# Engineering an antibody Fv against a DUF4440 protein

The target was a DUF4440 domain-containing protein from Bacteroidota.

Target sequence: MKKLYNTLLFFCFSLGIITAQEKLSDINKSEILEVFNQQELAWNRGDIPAFMEGYWKSEDLAFSGSSGAVFGWEATKERYLKSYPDTTAMGKLTFEVIKLQQVKDGVAQMIGSFYLKRTIGDLSGYFTLVWRKFDGQWVIISDHTSSAN

Starting Fv, numbered sequentially along VH and along VL: VH: DVQLQESGPSLVKPSQTLSLTCSVTGDSITTGNWSWIRKFPGNRLEYMGYVDSSGSTYYNPSLKSRISITRDTSKNQYYLDLNSVTTEDTATYYCANLVRAYWGQGTLVTVSA VL: DIVLTQSPATLSVTPGNSVSLSCRASQSVDFQLHWYQQKSHESPRLLIKFIMFLLSGIPSRFSGSGSGTDFTLSINSVETEDFGMYFCQQRYSLPYTFGGGTKLEIK

A model of the two together, with the target as the first chain:
């Protein structure tokens, strides 16, 4: 009885640690959501450079959509500047966050949607984002976005 | 600018069907979820249901046998039908897109003999 | 259904003072907690989504915080235009539900 109880107690502590690592903590969710909120606000003031601060500043950043894949932070920034040259093209952005979950410690997946209200024609679609924490800062390392047209 | 406008009768008799129209301008109902919400006397809000981009619906189980939400994409309108109403269905009815933060002005429907 | 309990039911405040409004969920709603303002004879206005996303055009004196089951809407230096009803809403589980509201009124 005592030996079995002690072994079970140790096993419960180990399972607790594994469970905590499998779920995205409220602190990490809040940090990711704050970065994403700042991106939405930056877009809505016409500030693509500030919007880009949510992305991983690396040549390994991946961005893909219906037009193909782009790699690197600078290349992604240039794609945004070319596609959205002014506030008319940028419109008013609304993000929806549908799911936010841990993939592993320091890595999270977000599923969501975007809506751009524009006088030149609205855009909408869904995205999958992979977030990674580097030196205490959450950034997007992979962005796949599909357009509904 | 996007506008949602509820229309329909302001007075409905018990046992009848309450029918409302939401007319949407400035946005297309072919994307997103389009909802009905009601506010009872005493400020209680109740989520009634939605129609989604595919035309599929969700209904609050509290209303499931009485509620129908439909749409006409050619008119950019969606509809609420609430069957077999009682005085407990007296409320201000709103159409809304919750994600995009669109709300109609609301229409008061009184159920009274 | 997930029950949202707002407190206090009425909050009287002198303009210029700061206030906090509470919303407590009967079970976790994760990050799917949203705040609305509704003035007399108006429709609800979304102020904050996902606990703390301040909508474009909403004054920065509004902020949201909390997690899981306990959430707070804070208003720094209340202005006369802020008086009215405040509702929390969860979108974690269908049916979506609203709190009973907090009336913010002039003291």
């Amino acid at each position: 009885m005592k030996k079995l109880y002690n072994t079970l107690l140790f096993f419960c502590f180990s399972l607790g640690i594994i469970t905590a690592q499998e779920k995205l903590s409220d602190i990490n969710k809040s940090e990711i959501l704050e970065v994403f909120n700042q991106q939405e606000l930056a877009w809505n003031r016409g500030d693509i450079p500030a919007f880009m601060e949510g992305y991983w500043k690396s040549e390994d950043l991946a961005f893909s959509g219906s037009s193909g894949a782009v790699f690197g932070w600078e290349a992604t920034k240039e794609r945004y500047l070319k596609s959205y040259p002014d506030t008319t093209a940028m419109g008013k952005l609304t993000f929806e966050v549908i799911k936010l979950q841990q993939v592993k410690d320091g890595v999270a997946q977000m599923i969501g949607s975007f809506y751009l209200k524009r006088t030149i024609g609205d855009l909408s679609g869904y995205f999958t984002l992979v977030w990674r924490k580097f030196d205490g800062q959450w950034v997007i390392i992979s962005d796949h976005t599909s357009s509904a047209n | 600018d996007v506008q949602l406008q509820e229309s329909g009768p302001s007075l409905v008799k018990p046992s009848q069907t309450l029918s409302l129209t939401c007319s949407v301008t400035g946005d297309s109902i072919t994307t997103g979820n389009w909802s009905w919400i009601r506010k009872f006397p005493g400020n209680r809000l109740e989520y009634m249901g939605y129609v989604d981009s595919s035309g599929s619906t969700y209904y609050n189980p509290s209303l499931k046998s009485r509620i129908s939400i439909t749409r006409d994409t050619s008119k950019n309108q969606y509809y609420l039908d609430l069957n077999s109403v009682t005085t407990e269905d007296t409320a201000t009815y709103y159409c809304a897109n919750l994600v995009r933060a669109y709300w109609g002005q609301g229409t008061l429907v009184t159920v009274s003999a | 259904d997930i029950v949202l309990t707002q407190s206090p039911a009425t909050l009287s405040v002198t303009p210029g003072n700061s206030v906090s409004l509470s919303c407590r969920a009967s079970q976790s709603v994760d990050f799917q907690l949203h705040w609305y303002q509704q003035k007399s004879h108006e429709s609800p206005r979304l102020l904050i989504k996902f606990i703390m996303f301040l909508l474009s055009g909403i004054p920065s004196r509004f902020s949201g915080s909390g997690s899981g089951t306990d959430f707070t809407l804070s208003i720094n230096s209340v202005e006369t235009e802020d008086f009215g009803m405040y509702f929390c809403q969860q979108r974690y589980s269908l049916p979506y539900t609203f709190g009973g509201g907090t009336k913010l009124e002039i003291k």

All structures and binding effects described here came from computation, not measurement.

## The VL loops and neighbouring framework

In round 1, VL p.Ser56Thr was predicted to be affinity-neutral. Serine at this CDR-L2 position only grazed target Asn44, whereas threonine packed against it and formed a hydrogen bond. The extra contact brought no evident benefit, and the starting design remained the running best.

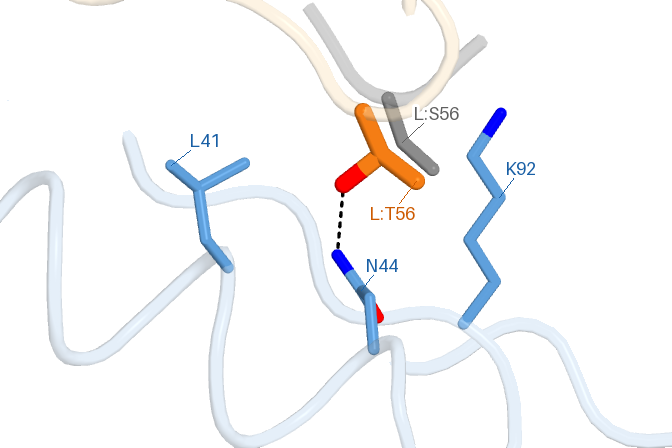
VL p.Ser56Thr near target Leu41, Asn44 and Lys92, with the old side chain gray, the new one orange and target residues blue. Throughout, dashed lines are the polar contacts of just the one model drawn; only those that persist from model to model count as bonds in the text.

In round 2, the Fv carrying VL p.Asp30Phe/p.Phe50Trp was expected to bind far less strongly. In CDR-L1, Asp30 had formed a salt bridge with target Lys29, despite lying near the like-charged target Asp26. Phenylalanine replaced that bridge with packing against target Lys29 and Leu100. In CDR-L2, Phe50 had rested on target Glu96 and Val97, while tryptophan reached Leu33, Phe36, Phe95 and Val97. This round alone could not apportion the loss, and the pair was discarded.

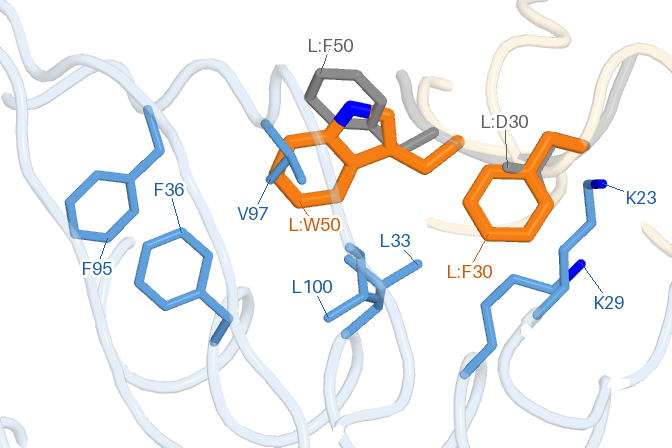
VL p.Asp30Phe/p.Phe50Trp among target Lys29, Leu33, Phe36, Phe95, Val97 and Leu100.

Round 3 tested VL p.Lys49Ser, and its computed consequence was a large loss of binding. This framework lysine had made a salt bridge with target Glu40 and a hydrogen bond to the backbone of target Phe95. Serine, uncharged and much shorter, could probably supply neither, although the variant could not be placed reliably on the target.

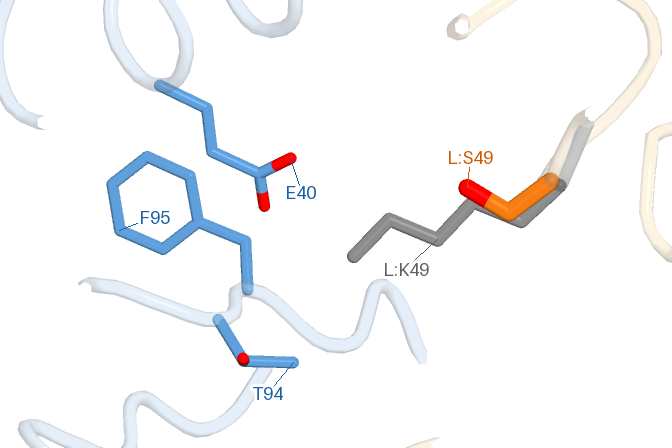
VL p.Lys49Ser laid onto the earlier pose, beside target Glu40, Thr94 and Phe95.

With VL p.Asp30Ser in round 4, predicted affinity fell far below that of the running best. No dependable binding arrangement emerged. Serine is small and polar but uncharged, which suggested that polarity alone could not replace the salt bridge to target Lys29.

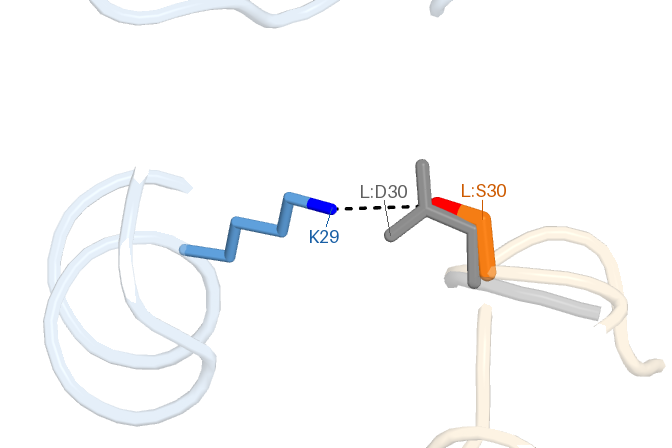
VL p.Asp30Ser beside target Lys29.

After VL p.Asp30Ile in round 5, the complex was expected to form much less readily. Its geometry was again uncertain. A branched hydrocarbon offers no partner for the charge of target Lys29, so the missing salt bridge remained a plausible cause.

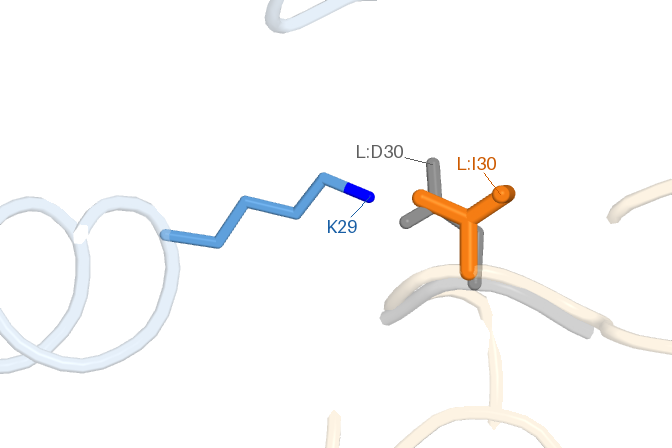
VL p.Asp30Ile beside target Lys29.

In round 6, VL p.Lys49Phe was modelled as a strongly affinity-reducing change. The Fv adopted a different pose, with the new ring against target Lys29, Ser30 and Leu33 in place of lysine's bonds to target Glu40 and Phe95. Together with round 3, this suggested that the lysine helped orient the Fv. The starting design was still the running best.

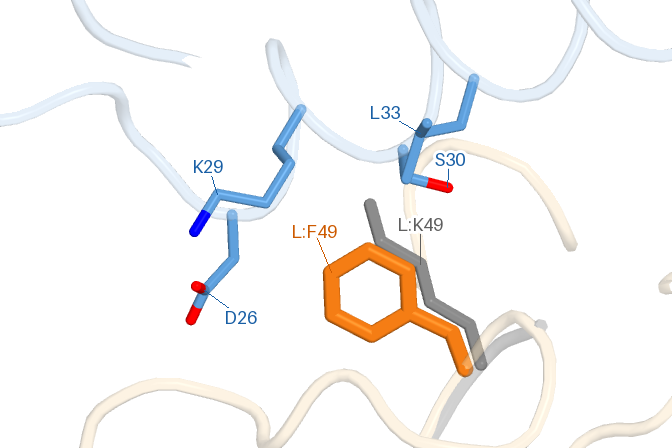
VL p.Lys49Phe near target Asp26, Lys29, Ser30 and Leu33, with the old binder laid onto the new pose.

In round 7, the Fv with VL p.Phe50Trp alone was predicted to bind more strongly, and it became the running best. The larger ring kept its contact with target Val97 and exchanged Glu96 for Leu33, plausibly a better hydrophobic match. Nearby, VL Phe53 gained contact with target Glu34. However, VL Phe31 lost target Lys99, VL Met52 lost target Leu33, and VL Lys49 lost its hydrogen bond to the target backbone, so that bond was evidently dispensable here. The result also pointed to p.Asp30Phe as the liability in round 2.

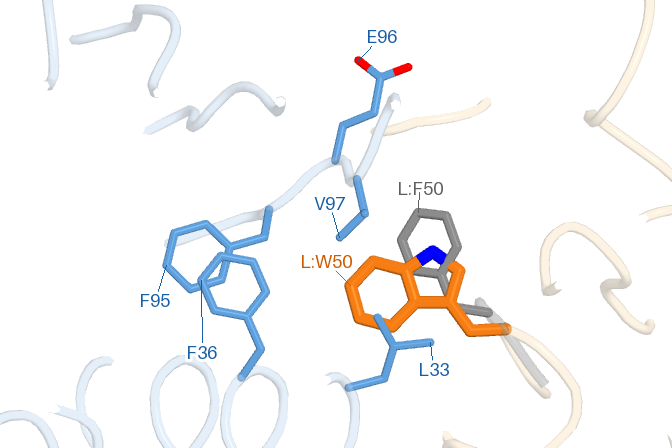
VL p.Phe50Trp among target Leu33, Phe36, Phe95, Glu96 and Val97.

## CDR-H1 and the VL hydrophobic patch

Round 8 combined VH p.Gly26Leu/VL p.Phe31Gly, with a large computed loss of binding. In CDR-H1, leucine preserved the hydrogen bond from glycine's backbone to target Lys117. In CDR-L1, removing the ring abolished packing against target Leu33, Val97 and Leu100, although the VL Gly68 backbone gained a hydrogen bond to target Asp26. Lost hydrophobic packing was the likelier cause, but neither substitution was tested alone.

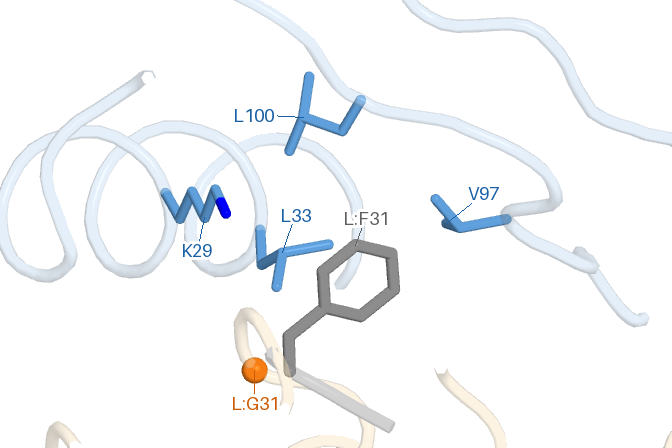
VL p.Phe31Gly near target Lys29, Leu33, Val97 and Leu100.

With VL p.Met52Ile in round 9, predicted affinity was diminished relative to the running best. Both side chains at this CDR-L2 position merely brushed target Ser30, and VL Trp50 gained packing against target Phe36. The contacts did not explain the decline.

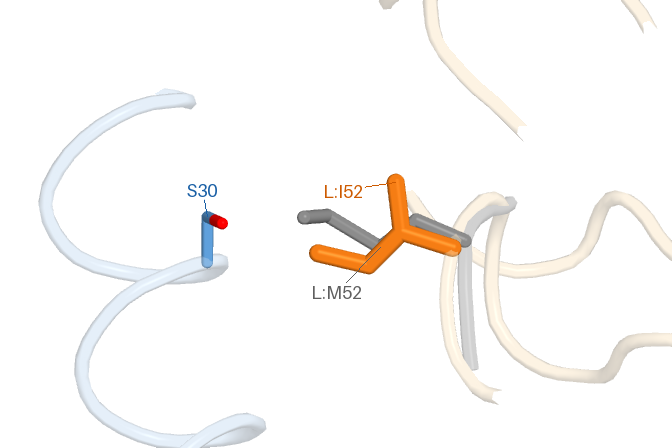
VL p.Met52Ile beside target Ser30.

After VL p.Asp30Ala/p.Met52Tyr in round 10, the complex was expected to form far less readily. Alanine scarcely reached target Lys29, giving up both aspartate's packing and its salt bridge. Tyrosine made fuller contact with target Ser30 than methionine had, and VH Thr31 gained contact with target Ser124. The loss matched the other replacements of VL Asp30, though the tyrosine may have contributed.

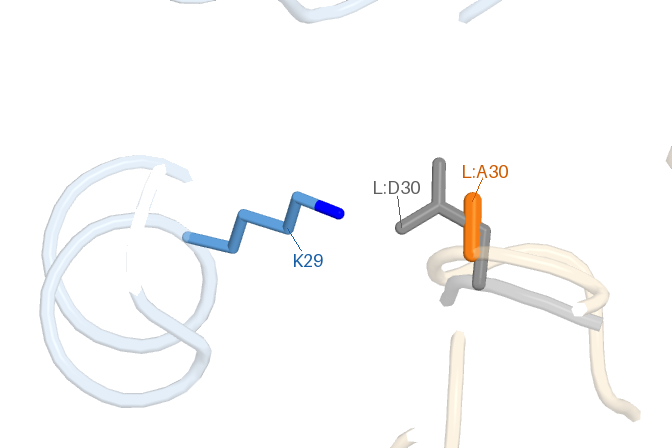
VL p.Asp30Ala beside target Lys29.

In round 11, VL p.Phe31Tyr was predicted to be affinity-reducing. Tyrosine still lay against target Leu33 but no longer against Val97 or Leu100. Its added hydroxyl probably suited this nonpolar patch poorly, since burying a polar group without a partner is costly.

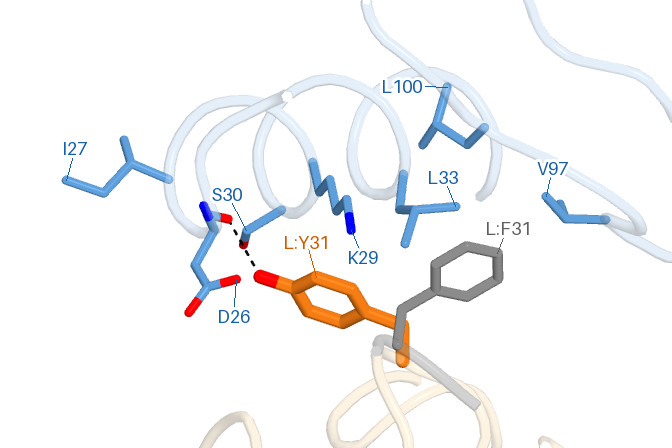
VL p.Phe31Tyr near target Asp26, Lys29, Leu33, Val97 and Leu100.

## The VH loops and the helix-facing side of VL

In round 12, the Fv carrying VH p.Tyr102Asp was expected to bind less strongly. In the running best, this CDR-H3 tyrosine lightly touched target Tyr115 and Lys117, whereas aspartate made no persistent contact. No salt bridge to the lysine appeared, and even marginal aromatic contact may have been worth keeping.

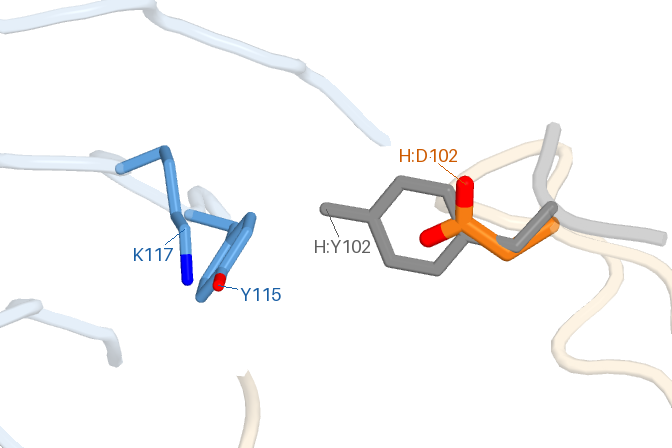
VH p.Tyr102Asp near target Tyr115 and Lys117.

Round 13 tested VL p.Asp30Trp/p.Phe53Leu, and the computed consequence was a large loss of binding. The variant had no trustworthy placement on the target. Tryptophan could not reproduce the salt bridge to target Lys29, while leucine replaced a CDR-L2 ring that had covered target Leu33, Glu34 and Asn37. Their effects could not be separated, and the running best still carried only VL p.Phe50Trp.

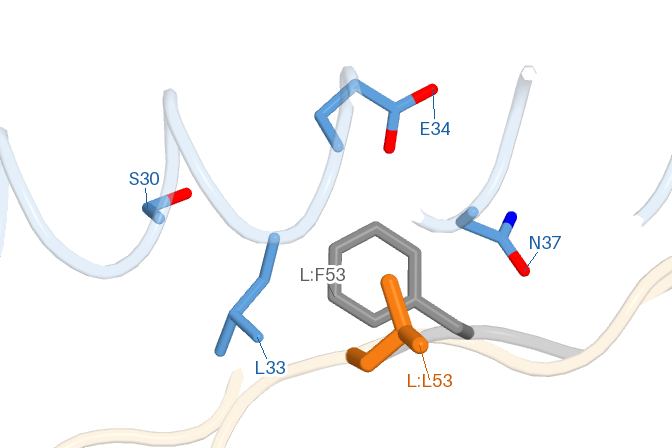
VL p.Phe53Leu near target Ser30, Leu33, Glu34 and Asn37.

With VH p.Asp27Ser in round 14, predicted affinity improved over the running best, and the substitution was carried forward. This CDR-H1 aspartate had packed against and hydrogen-bonded to target Tyr115, but lay close to target Asp122. Serine kept the hydrogen bond without the negative charge, probably relieving repulsion, and VH Tyr102 now packed against target Tyr115. Unlike VL Asp30, this aspartate had no salt bridge to offset its acidic neighbour.

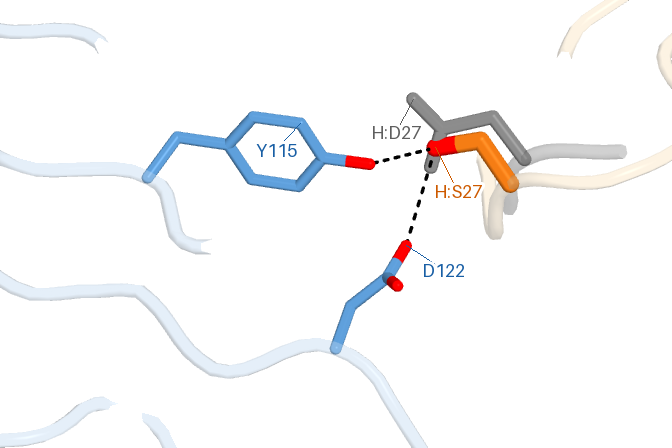
VH p.Asp27Ser near target Tyr115 and Asp122.

After VL p.Trp50Phe/p.Leu54Gln in round 15, the complex was expected to form more readily, and both substitutions were kept. In the running best, VL Trp50 had touched target Leu33, Phe95, Glu96 and Val97, whereas phenylalanine retained only Glu96 and Val97. The original contacts of VL Phe31, Lys49 and Met52 returned, and VL Phe53 lost target Glu34. Further along CDR-L2, Leu54 had made no stable contact, but the backbone of Gln54 hydrogen-bonded to target Asn37. Because tryptophan had been favored in round 7, glutamine may have supplied the gain, but it was never tested alone.

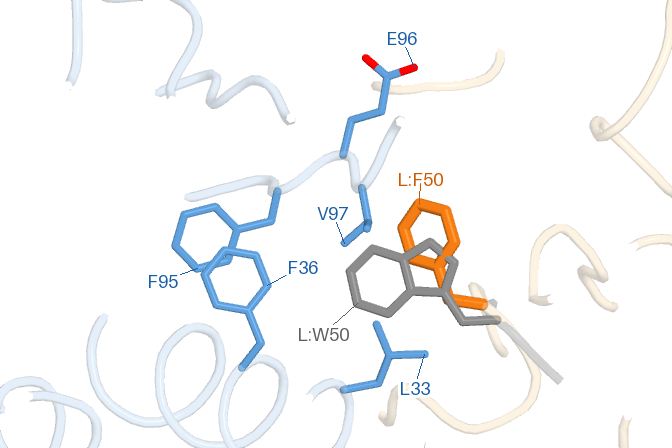
VL p.Trp50Phe among target Leu33, Phe36, Phe95, Glu96 and Val97.

## The whole interface

The round 15 design was the best overall, with predicted binding far better than that of the starting Fv. Because VL position 50 had reverted, it differed from the start only by VH p.Asp27Ser/VL p.Leu54Gln.

Final Fv: VH: DVQLQESGPSLVKPSQTLSLTCSVTGSSITTGNWSWIRKFPGNRLEYMGYVDSSGSTYYNPSLKSRISITRDTSKNQYYLDLNSVTTEDTATYYCANLVRAYWGQGTLVTVSA VL: DIVLTQSPATLSVTPGNSVSLSCRASQSVDFQLHWYQQKSHESPRLLIKFIMFQLSGIPSRFSGSGSGTDFTLSINSVETEDFGMYFCQQRYSLPYTFGGGTKLEIK

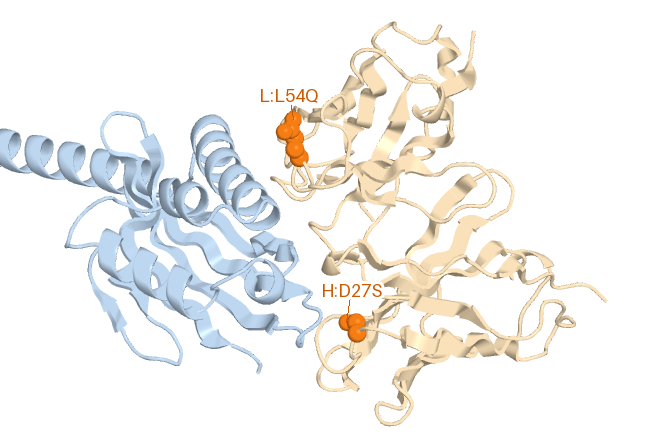
The final complex, with the target pale blue, the binder pale orange and side chains that differ from the start as orange spheres.

The predictions favored an aromatic VL surface held by charged anchors: VL Asp30 against target Lys29, and VL Lys49 against target Glu40. VL position 31 was best served by phenylalanine over target Leu33, Val97 and Leu100. VL position 50 accepted phenylalanine or tryptophan against target Val97, while VL Met52 and Phe53 covered the helix around target Leu33. VL Gln54 was favored in combination with Phe50, and VL position 56 tolerated serine or threonine.

On VH, the predictions favored a small, neutral hydrogen-bonding residue at position 27 and tyrosine at position 102, both facing target Tyr115. They disfavored removing either VL salt bridge, deleting or hydroxylating the VL Phe31 ring, placing isoleucine at VL position 52, and putting aspartate at VH position 27 or 102.